# A helical minibinder against the competence protein TfoX

The starting design is a 64-residue minibinder, two helices joined by a short loop, directed at the bacterial competence protein TfoX. All structures and effects on binding described here are computed, not measured.

Target sequence: MPSSESVLEYLKDQLSEVPDVRFRPMMGEYLLYVRGKLIGGLYDDMLLLKPTAGARSLLPDAPMEKPYGSSSGEGGRGGPEMLFVEDTDDRELLASVVLATADALPEPGKKPRNRKNIPQSNDLENPS

Starting binder sequence: MRRRASRRQRRRLRRLLLLLYRLREAVQRFLYEISDEKEAEKITEYKDKIYKKIMKEIERVLSQ

Computed backbone of the complex, before any changes:
Amino acid sequence: MPSSESVLEYLKDQLSEVPDVRFRPMMGEYLLYVRGKLIGGLYDDMLLLKPTAGARSLLPDAPMEKPYGSSSGEGGRGGPEMLFVEDTDDRELLASVVLATADALPEPGKKPRNRKNIPQSNDLENPS
Amino acid sequence: MRRRASRRQRRRLRRLLLLLYRLREAVQRFLYEISDEKEAEKITEYKDKIYKKIMKEIERVLSQ
Repeated sequence: MPSSESVLEYLKDQLSEVPDVRFRPMMGEYLLYVRGKLIGGLYDDMLLLKPTAGARSLLPDAPMEKPYGSSSGEGGRGGPEMLFVEDTDDRELLASVVLATADALPEPGKKPRNRKNIPQSNDLENPS
Repeated sequence: MRRRASRRQRRRLRRLLLLLYRLREAVQRFLYEISDEKEAEKITEYKDKIYKKIMKEIERVLSQ
């Protein structure tokens, strides 16, 4: 169930030229941060990334997996699926995938907004 | 050589493992929606403390 230290160290080496990469231990697994953004993690020795259009186009055949997914057996309750990066040996592809994932996520410190919260400029006037 | 857990120990262990599963599931639902490292670490720091308490209790049950 926990990810092995040897897989972690291999991934750190494979990503060593990507700036601002951090792995943080969490509940026996590891969270992966790139440029201050949580892009995914290492779960049961699987590198799983949040799905984004950029990462999907770089890895069009990558399977989708759930963190801790084998423990429940049912997909509807296990949380969202993530992109499984099966081939971590190609440094350039790996770097491109993690950077594309980080680029698609909100910038650090930005407050979330409701989806339809855009003011209309033409609804300001009231009869008086 | 092999230890045999009592019925009480097996039941308690199963409850702790279920609690661990629920904790992991809840954390992943939140982390999926959070990209900012500072916000994510606030959640994971608190939840990691709960995880460690659960793991410590599992170890206690197994040592009996």

Helix 1 lies across target M26, M27, Y68 and P80. The loop forms backbone hydrogen bonds with target L38 and K50, and helix 2 runs back past target Y33 and R24 toward M27. Residues belong to the binder unless assigned to the target. Each candidate is made from, and compared with, the baseline, meaning the best design so far.

## The loop and its flanking helices

Together, R24T, S35K, E37N and E41I sharply decrease the binder's predicted affinity, and no reliable pose emerges. In the baseline, E37 forms salt bridges with target R22 and R24, and E41 with target R24. Losing both acids may matter, but no substitution can be singled out.

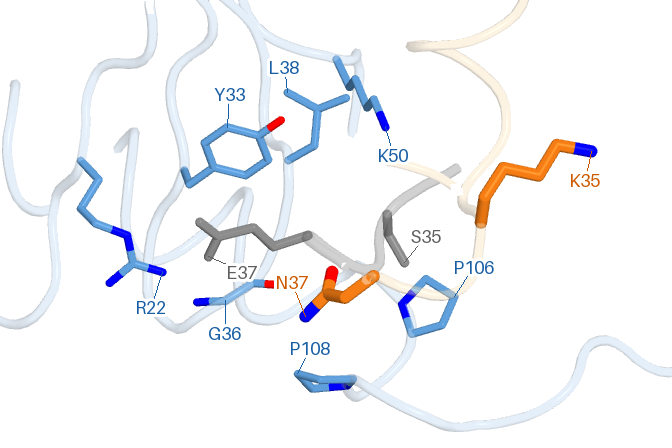
E37N and S35K, with the variant laid onto the earlier pose, near target R22, Y33 and L38 (old side chains gray, new ones orange, target residues blue). In every panel, a dashed line is a polar contact in that particular model; the text follows the consensus of the predictions, so the two can differ.

The R29Y and E37T pair badly hurts predicted binding. Y29 touches target G79 and P80 but lacks the arginine's hydrogen bond to the target R77 backbone. T37 gives up the salt bridges and the backbone-to-backbone bond with target G36, though it still bonds to that residue. E41 loses target Y33, while T44 gains a hydrogen bond to target R24.

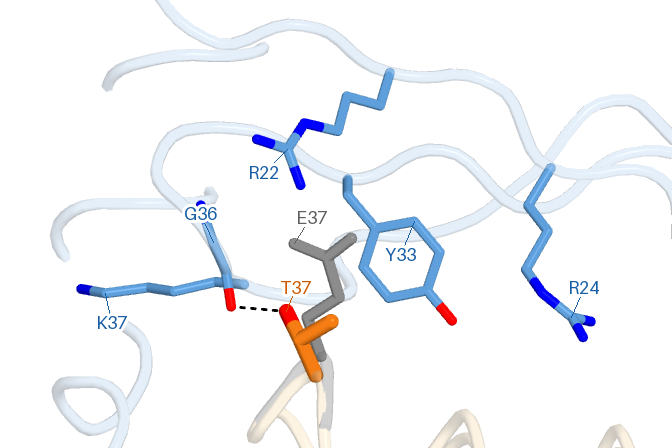
E37T with target R22, R24, Y33 and G36.

For the L23V and A40K variant, computed affinity declines steeply, and its placement is uncertain. L23 normally rests on target M27, and A40 on target Y33. Valine may have too little reach, or lysine too much bulk.

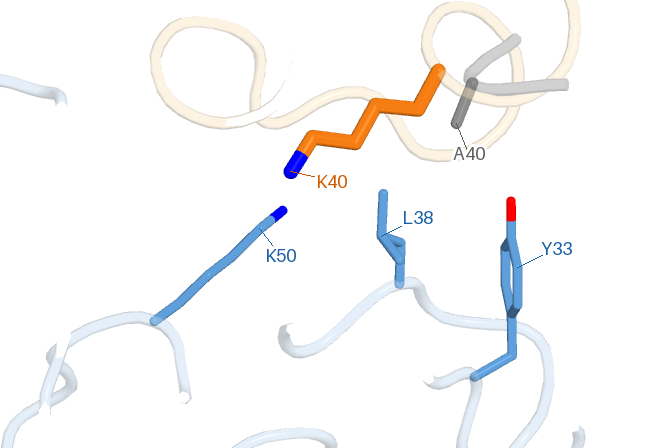
A40K with target Y33, L38 and K50.

Y32T is predicted to be a probable wash. The tyrosine in helix 1 covers target P51, P80 and M82, whereas threonine reaches only P80. The ring's additional packing apparently contributes little.

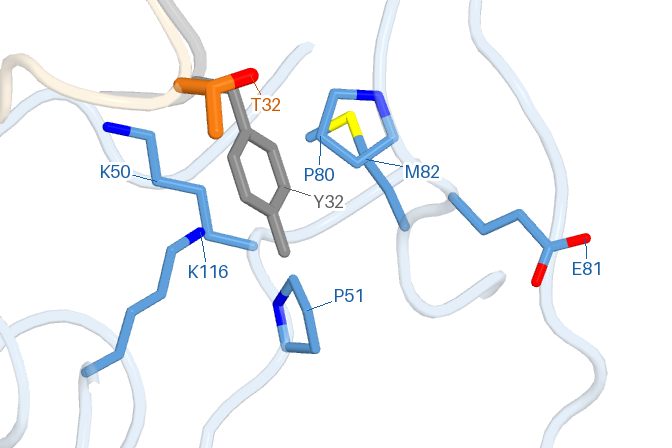
Y32T with target P51, P80 and M82.

The R24Q, I34Q, S35G and E41P variant, modelled with the target, is seemingly a much weaker binder and finds no dependable pose. Glycine could loosen the loop that bonds to target L38 and K50, while proline removes a salt bridge and could distort helix 2.

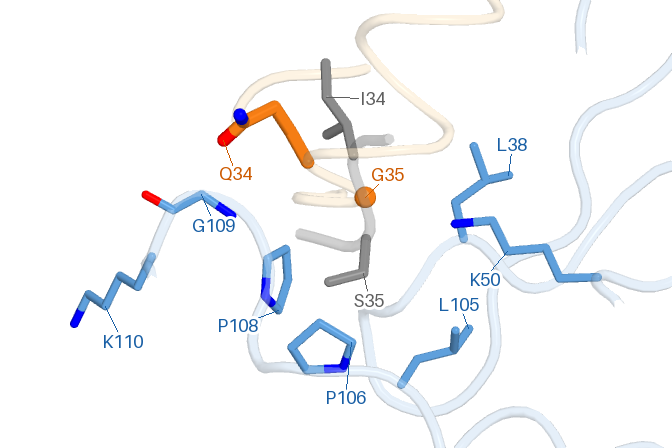
S35G and I34Q with target L38, K50 and L105.

For the binder carrying R24M, Q28F, S35E and E37D, predicted association is strongly disfavored, again without a trustworthy pose. Phenylalanine may crowd the site of Q28 beside target Y43 and Y68, although any of the four could be responsible.

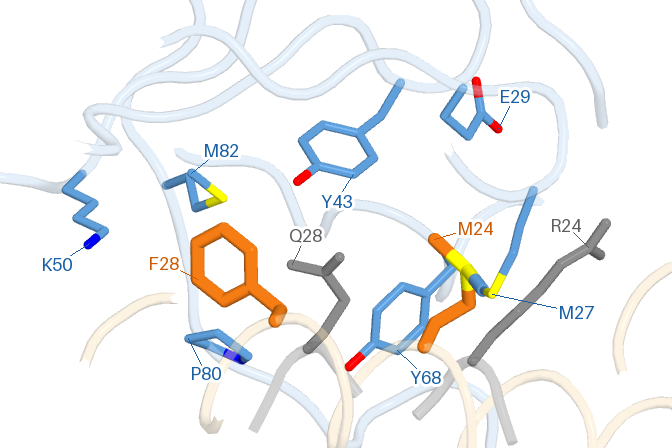
Q28F and R24M with target M27, Y43 and Y68.

## The junction of the loop and helix 2

E37D alone greatly decreases predicted affinity. The shorter acid keeps the salt bridge to target R22 but loses the one to target R24 and the backbone bond with target G36. E41 also leaves target Y33. Preserving charge is thus insufficient, which suggests that local geometry matters.

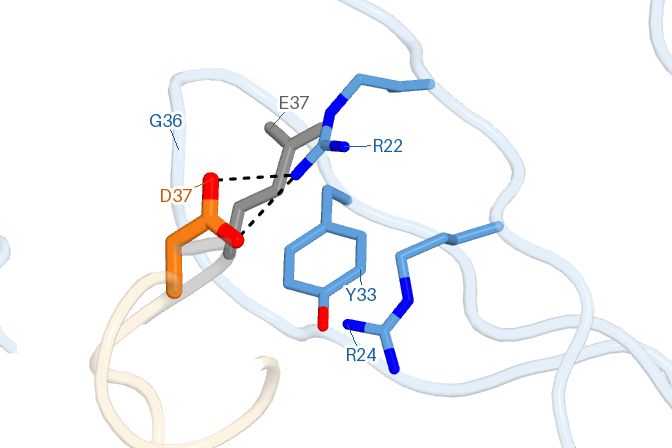
E37D with target R22, R24, Y33 and G36.

The I34L and Y51R pair hurts modelled binding. L34 keeps the backbone bond to target K50, and R51 still touches target M27, but V27 and D48 both lose hold of that methionine. The aromatic ring may help organize this patch, though its effect is not isolated.

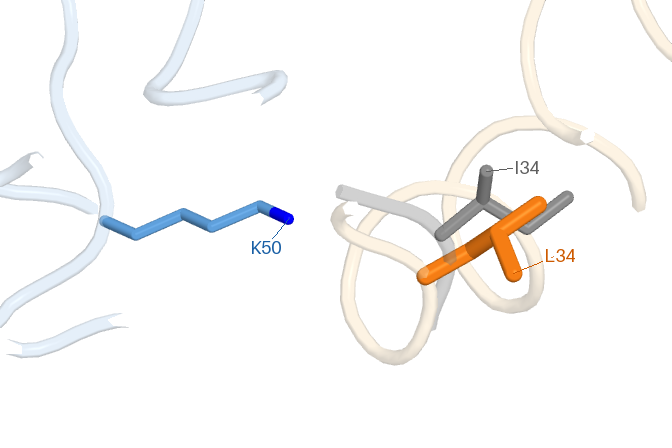
I34L with target K50.

For the E37P variant, predicted affinity falls a long way. Proline still packs against target Y33 and G36, but has no charge for salt bridges and no amide hydrogen to donate. As with threonine and aspartate, the backbone pairing with target G36 disappears, along with the contact between E41 and target Y33.

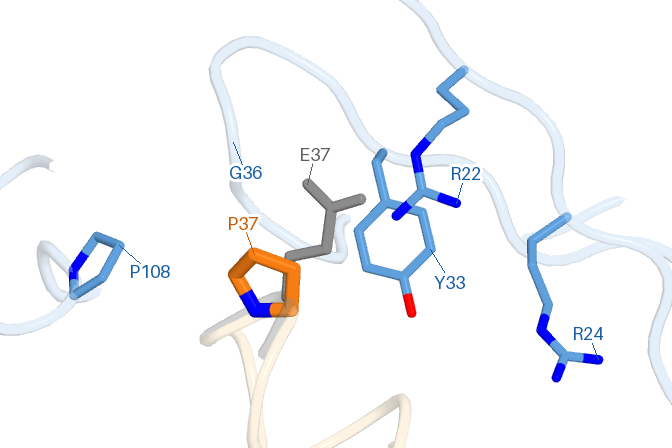
E37P with target R22, R24, Y33 and G36.

## Helix 1 and its neighbours

Q28A is a probable improvement in computed binding and becomes the baseline. Glutamine hydrogen-bonds to target Y43 and also touches target P67 and Y68, whereas alanine touches only Y68. The lost contacts do not explain the gain. Possibly a small, helix-favoring residue fits more easily and avoids the cost of burying a polar amide.

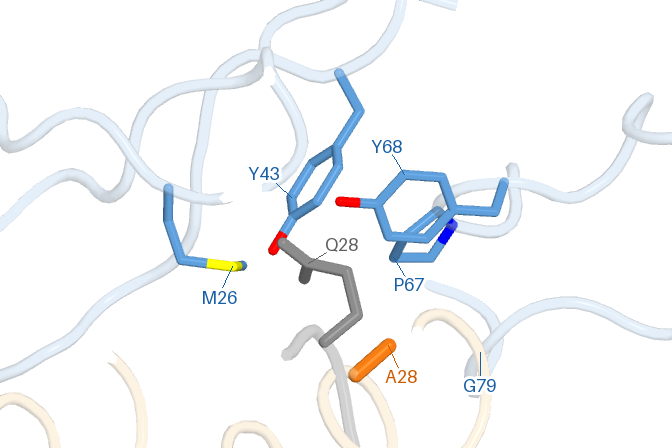
Q28A with target Y43, P67 and Y68.

In the model, the L23A and A40D variant appears to be a far weaker binder. The pose shifts, and neither position keeps a stable contact, leaving behind target M27 and Y33 respectively. As before, a shortened position 23 accompanies a charged position 40, so their effects cannot be separated.

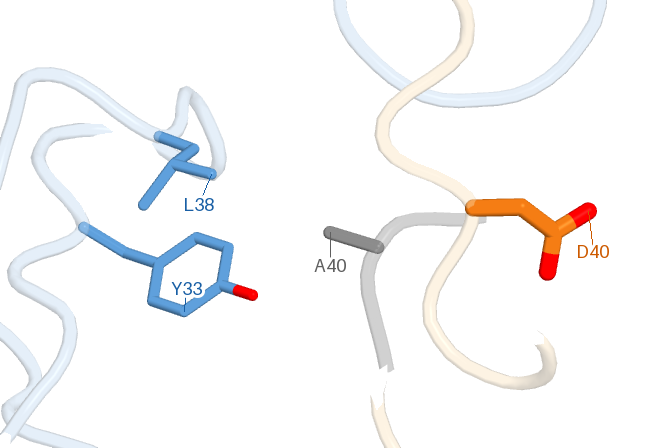
A40D with target Y33 and L38.

With S35A, predicted association is disfavored relative to the baseline. Alanine retains the backbone bond with target L38 and the packing on target L105, and adds target P106, while T44 picks up target R24. These contacts offer no clear reason for the decline.

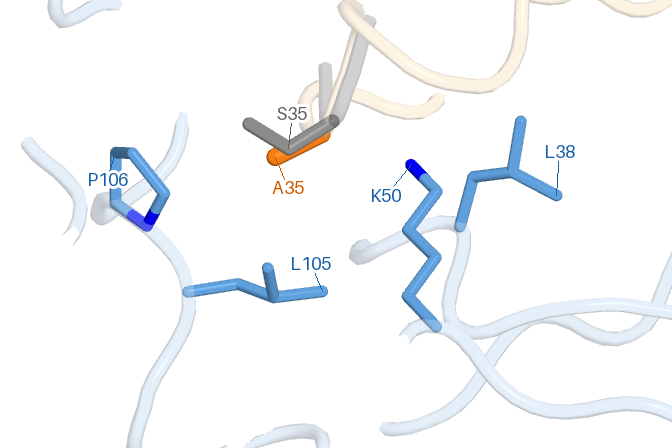
S35A with target L38, L105 and P106.

R22Y and D36L together greatly decrease predicted affinity and leave the binding mode unresolved. The binder's R22 has no lasting target contact, and D36 only grazes target G36, P108 and G109. The cause may be indirect, since aspartate often stabilizes a turn or the start of a helix.

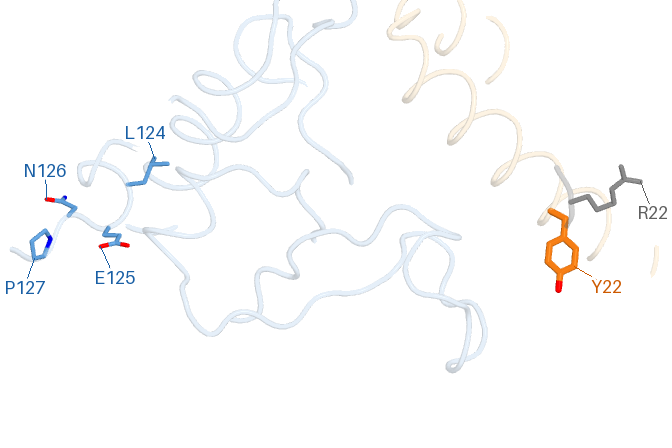
R22Y with target L124, E125, N126 and P127.

The combination of A28I, L31I, E41L and I43L hurts computed binding. I28 adds target G79, but E25 loses target G78. I31 preserves the leucine's contacts, and position 43 stays off the interface. L41 still touches target R24 but forfeits the salt bridge and the hydrogen bond to target Y33, a plausible source of the loss.

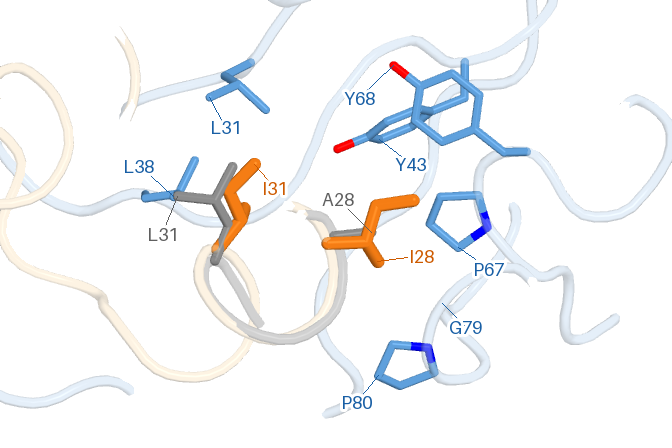
L31I and A28I with target L31, L38, Y68 and G79.

## The edges of the interface and the face of helix 2

For the Y21G and D48S variant, predicted affinity improves, and both substitutions are carried forward. Y21 only brushes target S71. With glycine there, the position lies lightly against target G75 and G76, and L18 gains target G75, perhaps because removing the ring makes room. S48 gives up the hydrogen bond to the target M27 backbone, while the binder's R24 loses target M27 and A28 loses target Y68. Neither substitution can claim the gain alone.

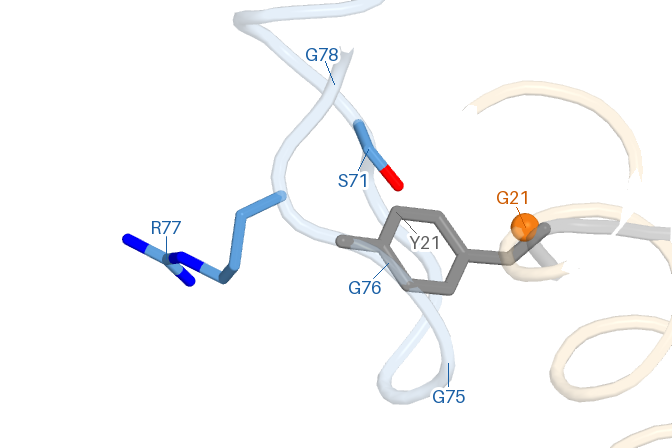
Y21G with target S71, G75 and G76.

R14A, A28E, D36E and Y51T amount to a probable impairment of predicted binding. E28 restores a hydrogen bond to target Y43 and packs widely, and K47 gains target M26 and Y68. However, L23 and V27 both lose target M27, and V27 also loses target M26. A14 drops a faint contact with target E74, while E36 and T51 keep their partners. The new polar contacts may not repay the lost methionine packing.

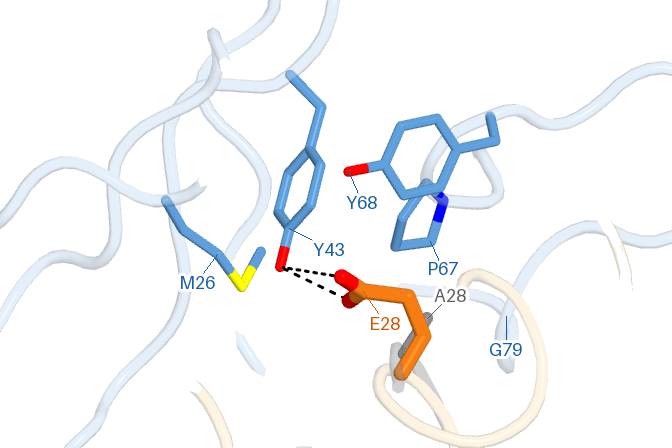
A28E with target Y43, P67, Y68 and G79.

The modelled Y46E variant is seemingly no different as a binder, and the baseline stands. Neither side chain holds a target contact, and the loss of L18 packing on target G75 has little apparent cost.

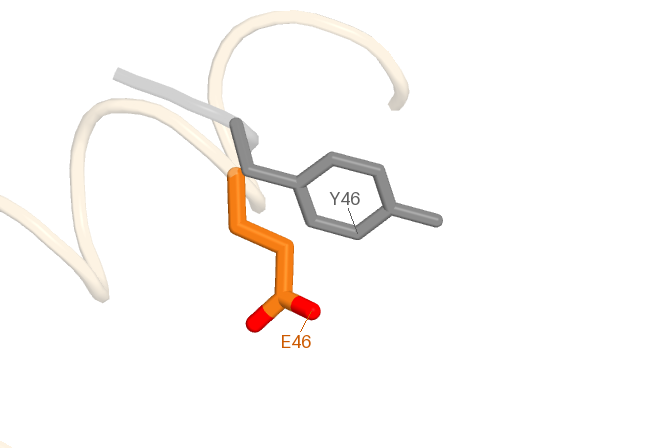
Y46E, with no target residue close enough to be drawn.

For the binder carrying S35A, E37V, T44V and S48N, predicted association is favored over the baseline, and all four are retained. V37 has no salt bridges, yet packs on target Y33, G36 and K37. Unlike threonine, aspartate and proline, it preserves both the backbone pairing with target G36 and the hold of E41 on target Y33, suggesting that this arrangement matters more than charge. V44 adds target R24 to its contact with target M26. N48 bonds to the backbone of target P25 and M27 and packs on target M26, which K47 now reaches and V27 leaves. A35 adds target P106, but was unfavorable alone, so the gain belongs to the combination.

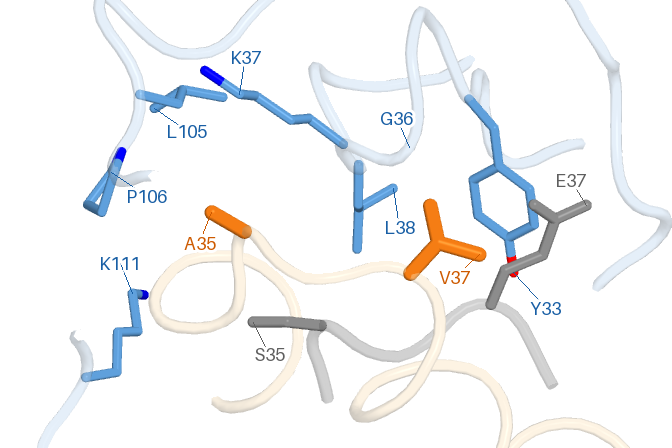
E37V and S35A with target Y33, G36, L38 and P106.

## The complex as a whole

This last candidate is the best overall, with a confidently modelled interface and far better predicted binding than the start. It carries Y21G, Q28A, S35A, E37V, T44V and D48N.

Final binder sequence: MRRRASRRQRRRLRRLLLLLGRLREAVARFLYEIADVKEAEKIVEYKNKIYKKIMKEIERVLSQ

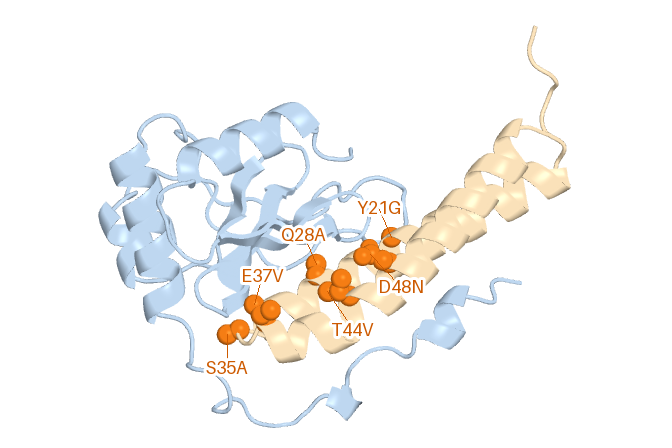
The whole final complex, with the target pale blue, the binder pale orange and side chains that differ from the start as orange spheres.

The predictions favor a binder that surrounds target M26 and M27 with largely nonpolar side chains (L23, V27, V44 and Y51), with N48 bonding to the nearby target backbone. L31 supplies hydrophobic packing on target L31 and L38, while the backbone at positions 31, 34 and 35 bonds to target K50 and L38. Position 37 needs a residue that maintains the pairing with target G36, as glutamate and valine do, and E41 suits target R24 and Y33. Alanine is preferred to glutamine at position 28, and glycine at 21 works as part of a favorable pair. Positions 32 and 46 each tolerate the loss of their tyrosine.

The models argue most directly against aspartate or proline at position 37, and against S35A on its own. Less certainly, because the evidence comes from combinations, they discourage shortening L23, placing a charge at 40, enlarging position 28, and replacing E41 or Y51.